Substitutions in a minibinder against FliW

The target was flagellar assembly factor FliW from Exiguobacterium.

Target sequence: MFIETDYFGKIEINEAETITFVSEIPGFPDSKTFVLIPYGEDLPFWSLQSIEEQACAFVVTNPFWHKSDYAFELSDGAKDQLGIEEAEHVSVYSIVTLREPFESSTLNLKAPIVIETKERRGKQVILDDAYPARYPLGGTKAEVR

Starting minibinder, 70 residues: MITKKELAKEVAEEFRKEGVEFSSEDEQFKYALKFLDAMSDEKFEKLKKNMSRKKLALLVYLGALVLKNQ

The two are predicted to dock like this:
């Protein structure tokens, strides 16, 4: 199928790769189905793009690449909504906020996007853990405060 | 329209201004170009058309930083 996107124009997607969100991403109640569009095959970023709204897209990354000890437990409610039975059927992404100046860009470790990969359901989960909503990119080697 | 190489030079200059610890300006340029070269030419042309140069430079800067830190 073909979709329209603000940044990539008209693109063809595989309908089987779409992700159905079980609850709305806050601020975007009309976007319930998304696709992950890589910026490049081996690049660390994807666009989480709404198929319903061409202007609704988020830059996302794998949070474990930026904070290797990142870890959390999903509530039983979130697991039930997503249909998670096994940990290996879970993918985790964090939304990147691109800001000027360059060093002020961050990823949201407090509210990850959790995707169940068999039935392809998604949810933005707000963690009770002390993870920041504005974690600096590249913080493992850079002295960032 | 800016080329991948020209944008990589712009991003490398920004790394130097921000004081990010790369071993040299050549390394800063290398990672920015590595990010851009992993993007197809078609995808790069679409982003240049539909994204401001500042936002595209931000994406490349952050991508280069992530690639460096892997």
């Amino acid at each position: 199928m073909f979709i329209e996107t603000d940044y990539f124009g008209k693109i063809e997607i595989n309908e089987a790769e779409t992700i159905t969100f079980v609850s709305e991403i806050p601020g975007f109640p009309d976007s319930k189905t998304f696709v992950l569009i890589p910026y490049g095959e081996d690049l660390p970023f994807w666009s989480l793009q709404s198929i319903e709204e061409q202007a609704c897209a988020f830059v996302v990354t794998n949070p474990f690449w930026h904070k290797s000890d990142y870890a959390f437990e999903l509530s039983d409610g979130a697991k039930d909504q997503l249909g998670i039975e096994e940990a290996e059927h879970v993918s985790v992404y964090s939304i990147v906020t691109l800001r000027e100046p360059f060093e002020s860009s961050t990823l949201n470790l407090k509210a990850p996007i959790v995707i169940e990969t068999k039935e392809r359901r998604g949810k933005q989960v707000i963690l009770d853990d002390a993870y920041p909503a504005r974690y600096p990119l590249g913080g493992t080697k850079a002295e960032v405060r | 329209m800016i080329t991948k190489k020209e944008l990589a030079k712009e991003v490398a200059e920004e790394f130097r201004k921000e004081g990010v610890e790369f071993s040299s300006e050549d390394e800063q340029f290398k990672y920015a170009l590595k990010f851009l070269d992993a993007m197809s030419d078609e995808k790069f042309e679409k982003l240049k058309k539909n994204m401001s140069r500042k936002k595209l430079a931000l994406l490349v800067y952050l991508g280069a930083l992530v690639l460096k830190n892997q």

All structures and binding effects reported here were predicted by computation, and none was measured.

Mutant 1. Here E to D at position 14, F to Y at 35 and L to I at 62 sharply lowered predicted binding relative to the starting design, which remained the reference. The mutant could not be placed reliably on the target. Binder F35, in helix 2, had rested on target L43 and F45, and binder L62, in helix 4, on target F45 and L137; position 14 had no stable contact. An added hydroxyl or a branch close to the backbone may have fitted this nonpolar patch poorly.

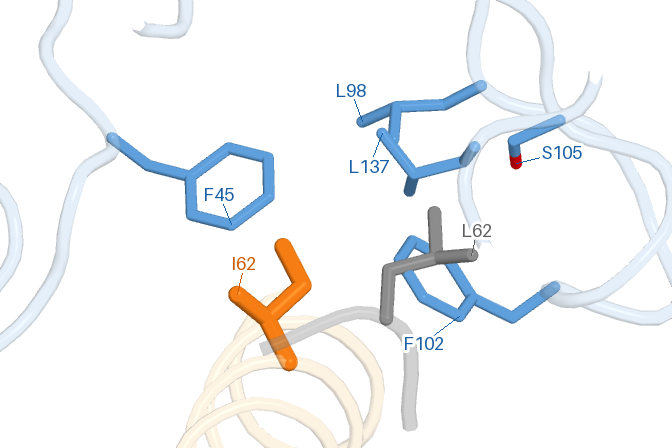
L to I at position 62 near target F45 and L137, with the old side chain gray, the new one orange and target residues blue. In every panel, a dashed line is a polar contact in that particular model; the text goes by what most predictions agree on, which may be fewer bonds.

Mutant 2. Predicted binding with E to Q at position 14, K to F at 55 and L to M at 58 far surpassed that of the reference, and all three were carried forward. In helix 4, binder F55 traded the lysine's hydrogen bond to target Y7 for nonpolar contact with Y7 and L98. Binder M58 kept the leucine's partners, target L98, R99, E100 and F102. In helix 1, Q14 reached target F102, while the unchanged E18 gained contact with target P101 and F102, including a hydrogen bond to the F102 backbone. Gripping this target loop with two helices probably helped, though no single substitution could be credited.

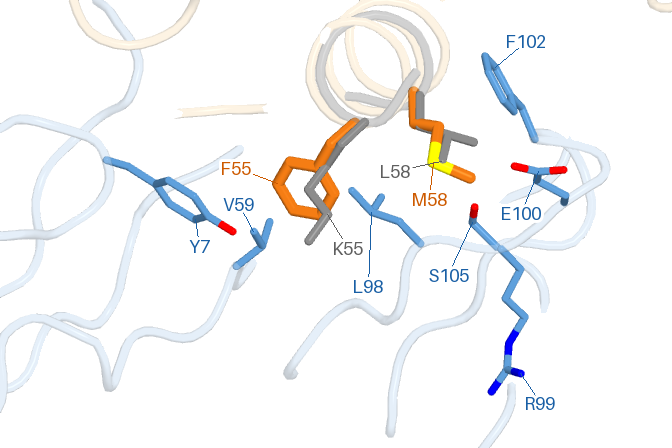
L to M at position 58 and K to F at 55, with target Y7, L98 and F102.

Mutant 3. Against the reference, F to M at position 35, A to M at 38, K to E at 54 and L to W at 59 likely lost heavily on predicted binding. No dependable complex emerged. Binder K54 had formed a salt bridge with target E100, which a glutamate would be expected to repel. Binder L59 had sat against target Y39 and F45, perhaps with too little room for tryptophan. Both methionines also altered residues that had touched target L43.

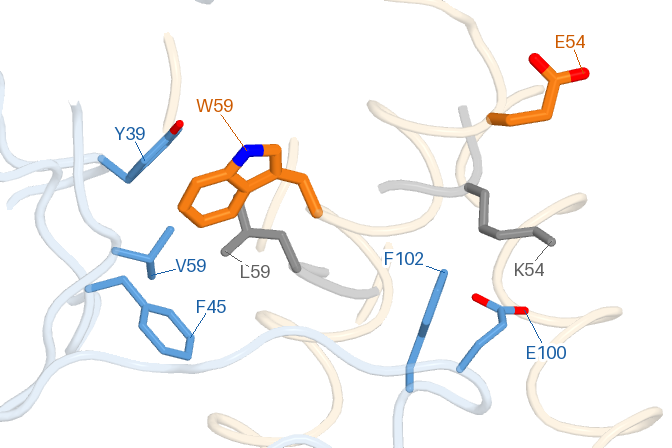
L to W at position 59 and K to E at 54, with target Y39, F45 and E100.

Mutant 4. Predicted affinity (A to G at position 38, L to A at 62, Q to R at 70): a large improvement, making this the reference. Binder G38 gave up contact with target L43 but kept its backbone hydrogen bond to E41. Binder A62 touched only target F45, whereas leucine had also reached L98, S105 and L137. At the C terminus, previously unengaged, R70 lay against target W65 and hydrogen-bonded to the D42 backbone, and binder L67 gained contact with target P44. The smaller side chains may have let the binder settle closer, or the arginine may have supplied the gain.

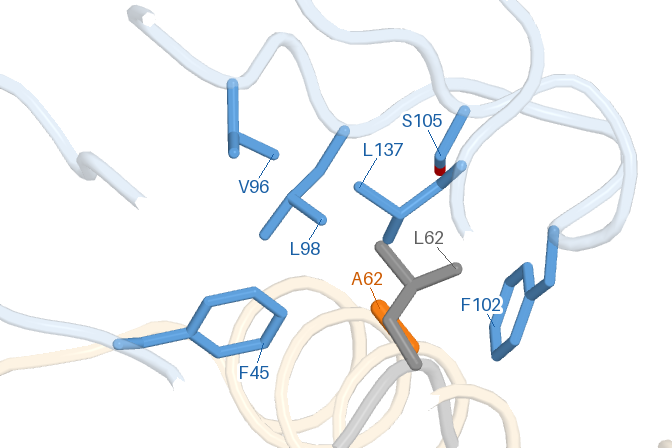
L to A at position 62, with target F45, L98, S105 and L137.

Mutant 5. Here E to F at position 18, L to K at 59 and R to H at 70 greatly weakened predicted binding, leaving the binding mode uncertain. Binder E18 had hydrogen-bonded to the backbone of target F102 and E103, which a phenylalanine side chain cannot do. Lysine at 59 would have brought a charge among target Y39, F45 and L98, and histidine at 70 may have been too short to replace arginine.

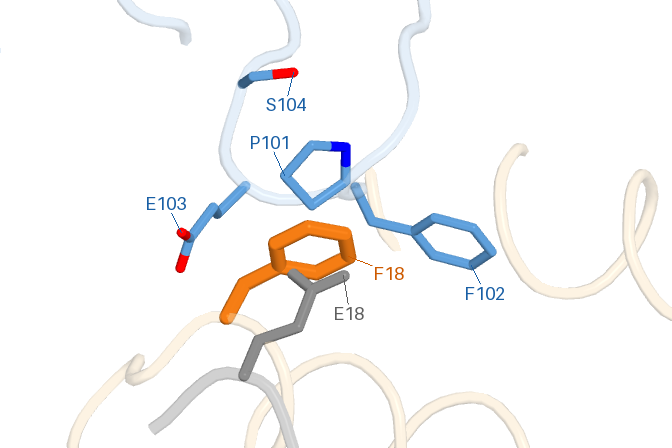
E to F at position 18 near target P101, F102 and E103, with the mutant laid onto the earlier design's pose.

Mutant 6. Binding by the mutant with A to G at position 57, A to Q at 62 and L to P at 67 was predicted to trail the reference badly. Its placement was unresolved. These binder positions had touched target F102, F45 and P44, respectively. Glycine and proline both tend to destabilize helices, so helix 4 itself may have suffered, while glutamine added polar bulk beside target F45.

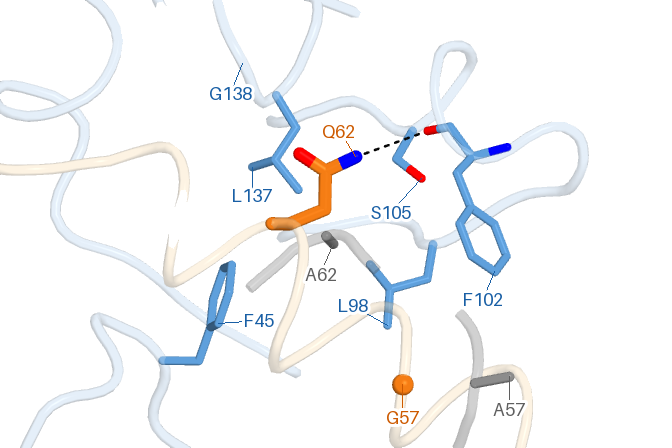
A to Q at position 62 and A to G at 57, with target F45 and F102.

Mutant 7. Against the reference, F to L at position 35, K to Y at 54 and Y to F at 61 likely lost by a wide margin in predicted binding. No trustworthy arrangement was found. Tyrosine at 54 could not preserve the salt bridge to target E100, and leucine at 35 offered less surface to target L43, P44 and F45. Binder Y61, which had lain against target F102 and E103, lost only its hydroxyl.

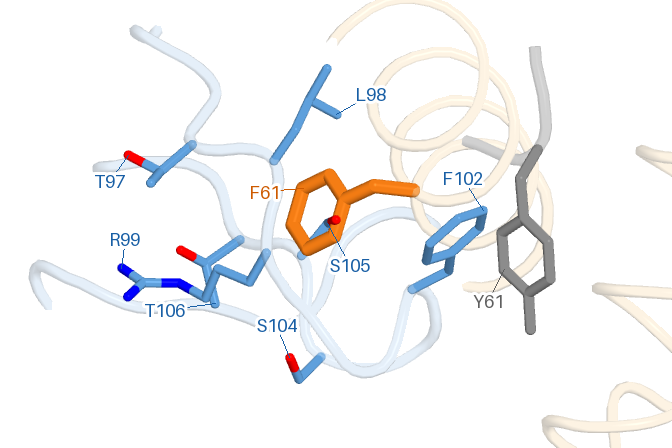
Y to F at position 61 near target F102 and S105, with the mutant laid onto the earlier design's pose.

Mutant 8. Predicted affinity (M to L at position 39, F to E at 55, M to R at 58, G to A at 63): a decline from the reference. Binder R58 formed a salt bridge with target E100, the loop residue L39 added contact with target L43, and A63 met target F45. However, binder E55 lost the ring's contacts with target Y7 and L98, and binder E18 no longer rested on target P101 and F102. These losses apparently outweighed the additions.

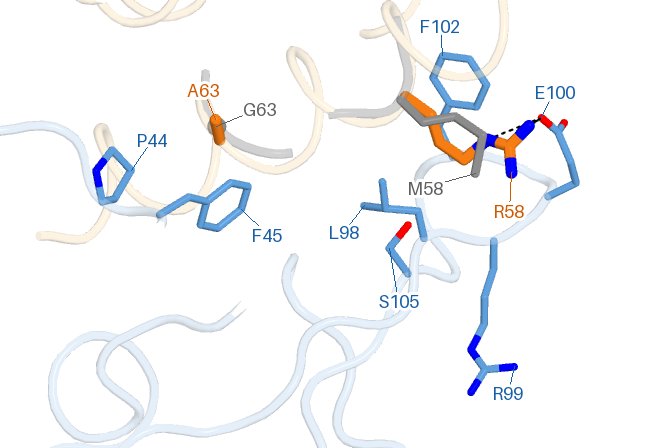
M to R at position 58 and G to A at 63, with target E100, P44 and F45.

Mutant 9. Here G to Y at position 38, A to M at 57 and Y to W at 61 lowered predicted binding substantially. Binder Y38 gained target G40 and L43, while M57 and W61 kept their predecessors' partners around target F102. Elsewhere, binder F35 lost target P44, and binder M39 and M51 lost target Y39. Added bulk may have displaced the binder, but the contacts did not fully explain so large a drop.

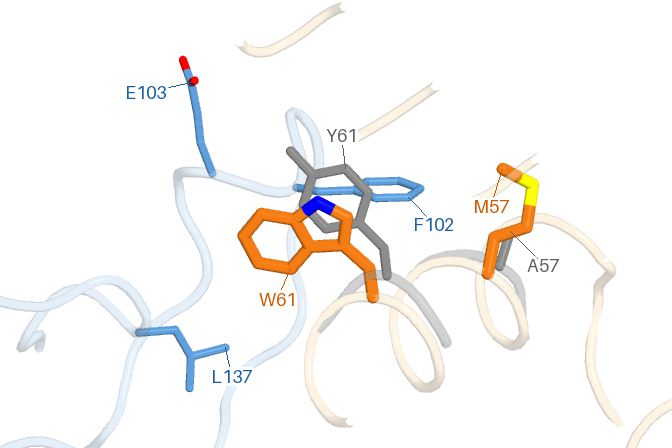
Y to W at position 61 and A to M at 57, with target F102 and E103.

Mutant 10. Predicted binding with Q to P at position 14, E to D at 18 and L to Q at 47 fell far short of the reference, and the complex was poorly defined. Proline could have distorted helix 1 where it met target F102. Aspartate kept the charge of binder E18 but perhaps lacked the reach for its hydrogen bonds. In helix 3, glutamine put a polar group where leucine had met target Y7, F8 and Y39.

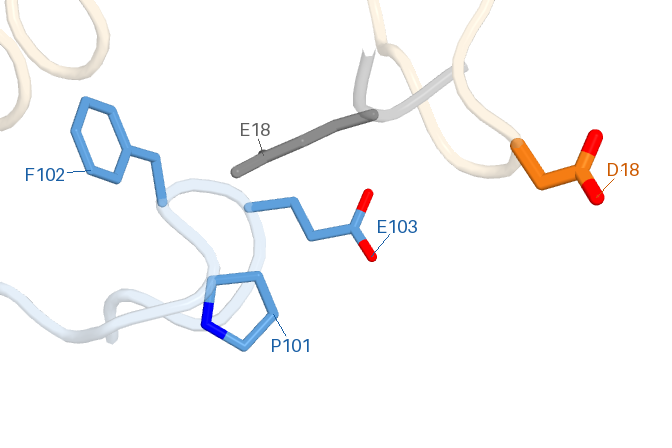
E to D at position 18 near target P101, F102 and E103, with the mutant laid onto the earlier design's pose.

Mutant 11. Against the reference, G to S at position 38, F to K at 55, M to L at 58 and V to I at 66 likely lost considerably on predicted binding. Binder S38 added target L43, and I66 lost target L137. With the starting residues restored at 55 and 58, position 55 again only hydrogen-bonded to target Y7. Binder Q14 left target F102, and E18 lost its hydrogen bond there. The F55 and M58 pair therefore seemed to support helix 1 indirectly.

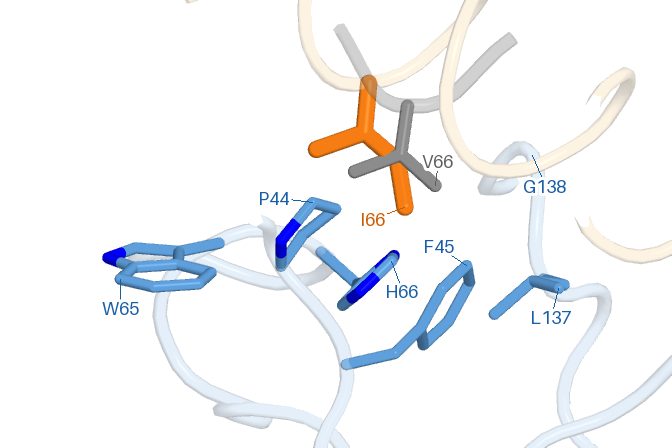
V to I at position 66, with target P44, F45, H66 and L137.

Mutant 12. Predicted affinity (F to S at position 55, Y to H at 61, L to F at 67): a steep decline. Binder F67 added target L43 to its contact with P44, but S55 held no consistent contact and H61 lost target E103. Binder E18 again slipped off target P101 and F102. Serine was probably too small to cover target Y7 and L98.

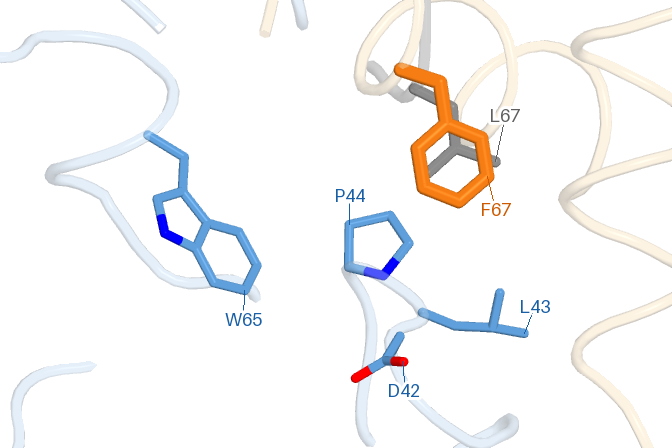
L to F at position 67, with target L43 and P44.

Mutant 13. Here F to K at position 55, M to S at 58 and A to L at 62 reduced predicted binding severely. Binder K55 only grazed target Y7 and L98. Binder S58 hydrogen-bonded to the backbone of target R99 but lost E100, and L62 regained target S105 and L137. Binder E18 lost its hold on target P101 and F102, suggesting that the new contacts could not make up for a loosened grip on this loop.

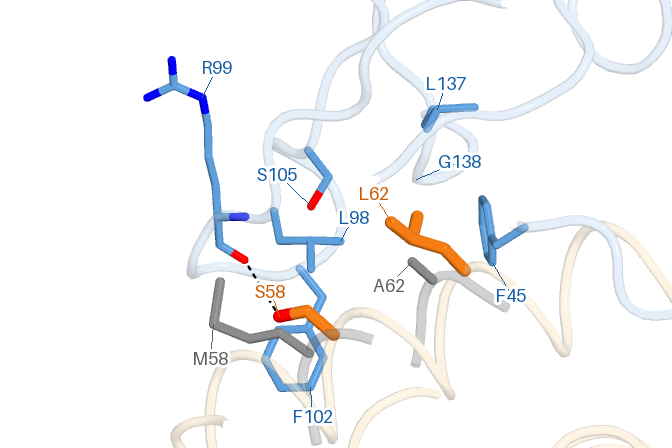
M to S at position 58 and A to L at 62, with target R99, F102 and L137.

Mutant 14. Binding by the mutant with E to H at position 18, K to Y at 46 and V to Q at 66 was predicted to lag far behind the reference. It had no convincing position on the target. Binder K46 had hydrogen-bonded to the backbone of target F8, and V66 had nestled among target P44, F45, H66 and L137. All three replacements of binder E18 had now accompanied unresolved complexes, hinting that its hydrogen bonds outweighed any repulsion from target E103.

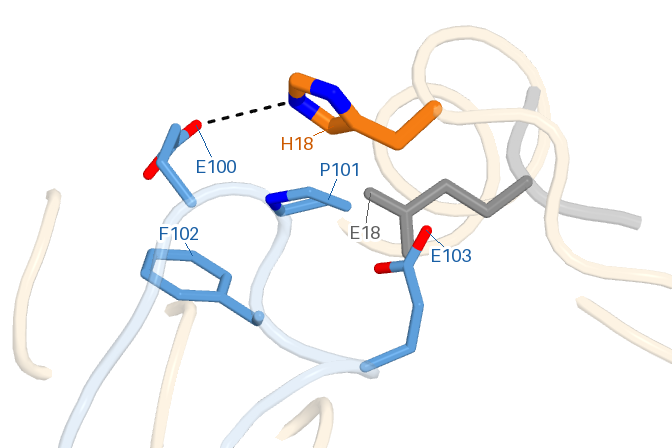
E to H at position 18, with target P101, F102 and E103.

Mutant 15. Against the reference, K to I at position 43, L to V at 47, K to R at 48 and A to M at 57 likely won on predicted binding, and this mutant became the reference. Binder I43 and V47 both lay against target F8 and Y39, giving up a hydrogen bond to the P38 backbone and contact with Y7, respectively. Binder K46 shifted its hydrogen bond to the backbone of target K10 and gained I11, while binder V20 reached target E103. Binder R48 made no lasting contact, and M57 stayed on target F102. Since M57 had also appeared in the much poorer mutant 9, a better nonpolar fit of helix 3 seemed the likelier explanation.

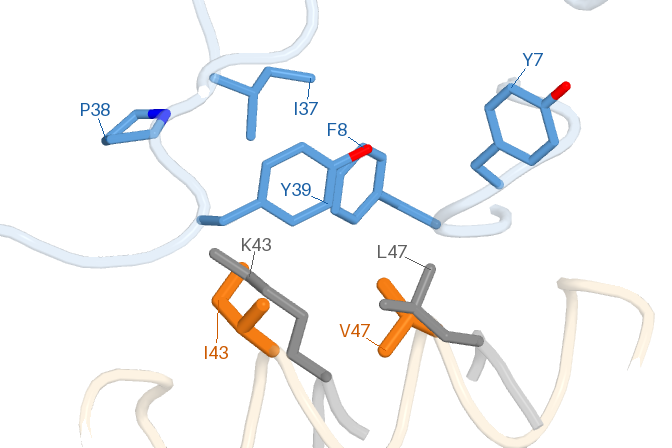
K to I at position 43 and L to V at 47, with target Y7, F8, P38 and Y39.

Mutant 16. Predicted affinity (K to I at position 34, L to M at 59, G to R at 63): a large decline, with no credible docked structure. Binder K34 had only brushed target L43, whereas binder L59 had fitted among target Y39, F45, V59 and L98. Methionine was a mild change there, but arginine in place of glycine may have crowded target P44 and F45.

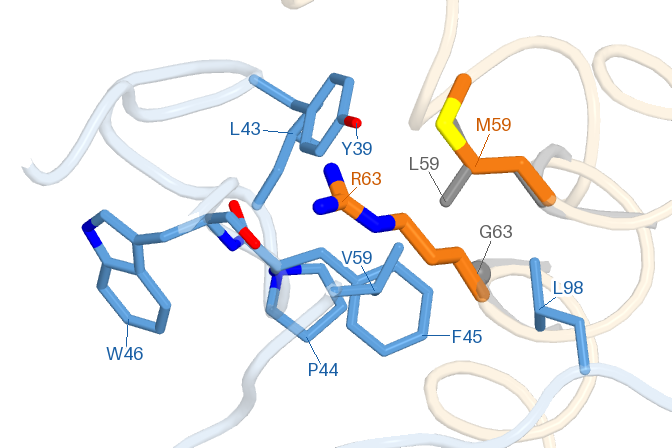
L to M at position 59 and G to R at 63 near target Y39, P44 and F45, with the mutant laid onto the earlier design's pose.

Mutant 17. Here G to L at position 38, M to K at 58, Y to F at 61 and L to V at 67 lowered predicted binding. Binder L38 met target L43, F61 kept the tyrosine's partners, and V67 remained marginal. Binder K58 formed a salt bridge with target E100, which, as in mutant 8, did not rescue the design. The drop may have reflected losses elsewhere, including binder F35 with target P44 and binder K46 with the target K10 backbone.

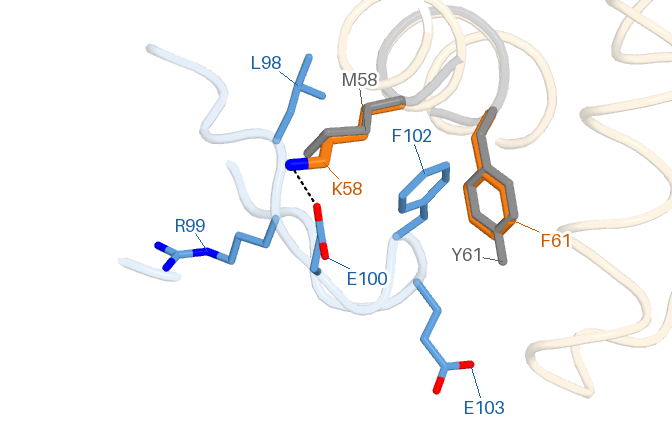
M to K at position 58 and Y to F at 61, with target E100, F102 and E103.

Mutant 18. Predicted binding with G to E at position 38, F to E at 55 and Y to F at 61 trailed that of the reference. Binder E38 touched target L43 but brought a negative charge close to target D42. Binder E55 hydrogen-bonded to target Y7 and lost L98, while F61 still met target F102 and E103. Repulsion and reduced nonpolar contact were both plausible causes.

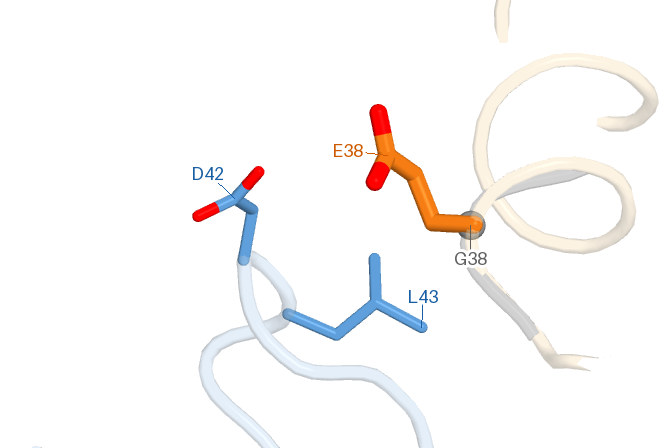
G to E at position 38, with target D42 and L43.

Mutant 19. Against the reference, I to A at position 43, M to L at 58, L to W at 65 and R to Q at 70 likely lost on predicted binding. Binder W65 gained target F102 and G138, but A43 lost target F8, and Q70 only skimmed target W65. Binder L58 exchanged target F102 for E100. As in mutant 11, leucine at 58 came with weakened contacts from binder Q14 and E18, suggesting that flexible methionine better accommodated the target loop.

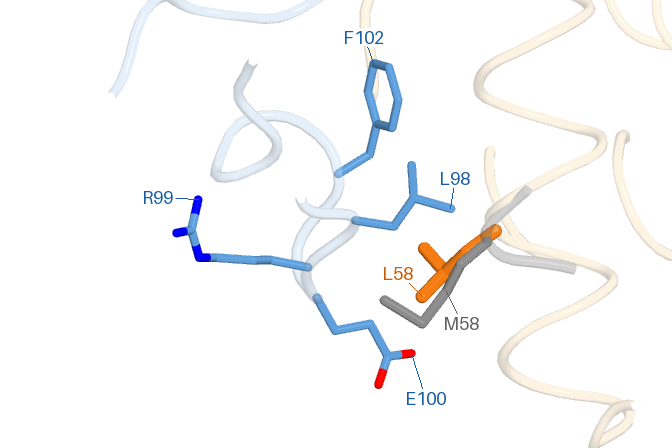
M to L at position 58, with target L98, R99, E100 and F102.

The best design overall was mutant 15, which combined the substitutions of mutants 2, 4 and 15. Its modelled interface was confident, and its predicted binding was far better than that of the start.

Final sequence: MITKKELAKEVAEQFRKEGVEFSSEDEQFKYALKFLDGMSDEIFEKVRKNMSRKFLMMLVYAGALVLKNR

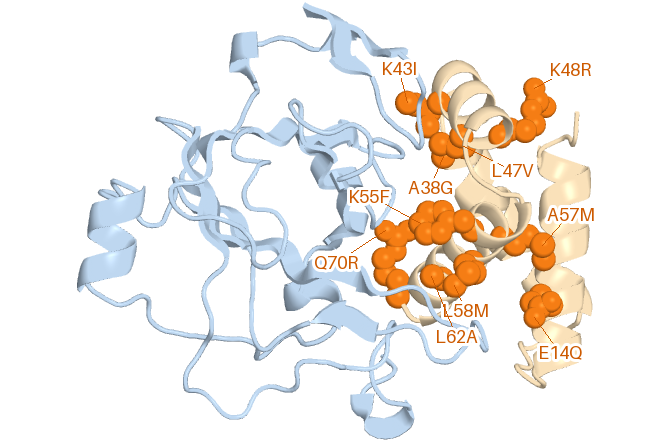
The whole final complex, with the target pale blue, the binder pale orange and side chains that differ from the start as orange spheres.

Because substitutions always came in groups, the preferences at single positions remained inferences. The predictions favored nonpolar coverage of the target's aromatic residues: binder I43 and V47 against target F8 and Y39, F55 against Y7 and L98, L59 against Y39 and F45, and F35 and V66 around P44 and F45. At the target loop from L98 to E103, they favored methionine at binder position 58, tyrosine at 61 and glutamine at 14, with glutamate at 18 for backbone hydrogen bonds and lysine at 54 to pair with target E100. Small residues were preferred at binder positions 38, 62 and 63, and arginine at 70 beside target W65.

The predictions disfavored polar or charged residues at binder positions 55 and 59, a negative charge at 38 or 54, bulk at the small positions, and proline within the helices. Added contacts or salt bridges generally did not pay off when helix 1 lost its hold on target P101 and F102.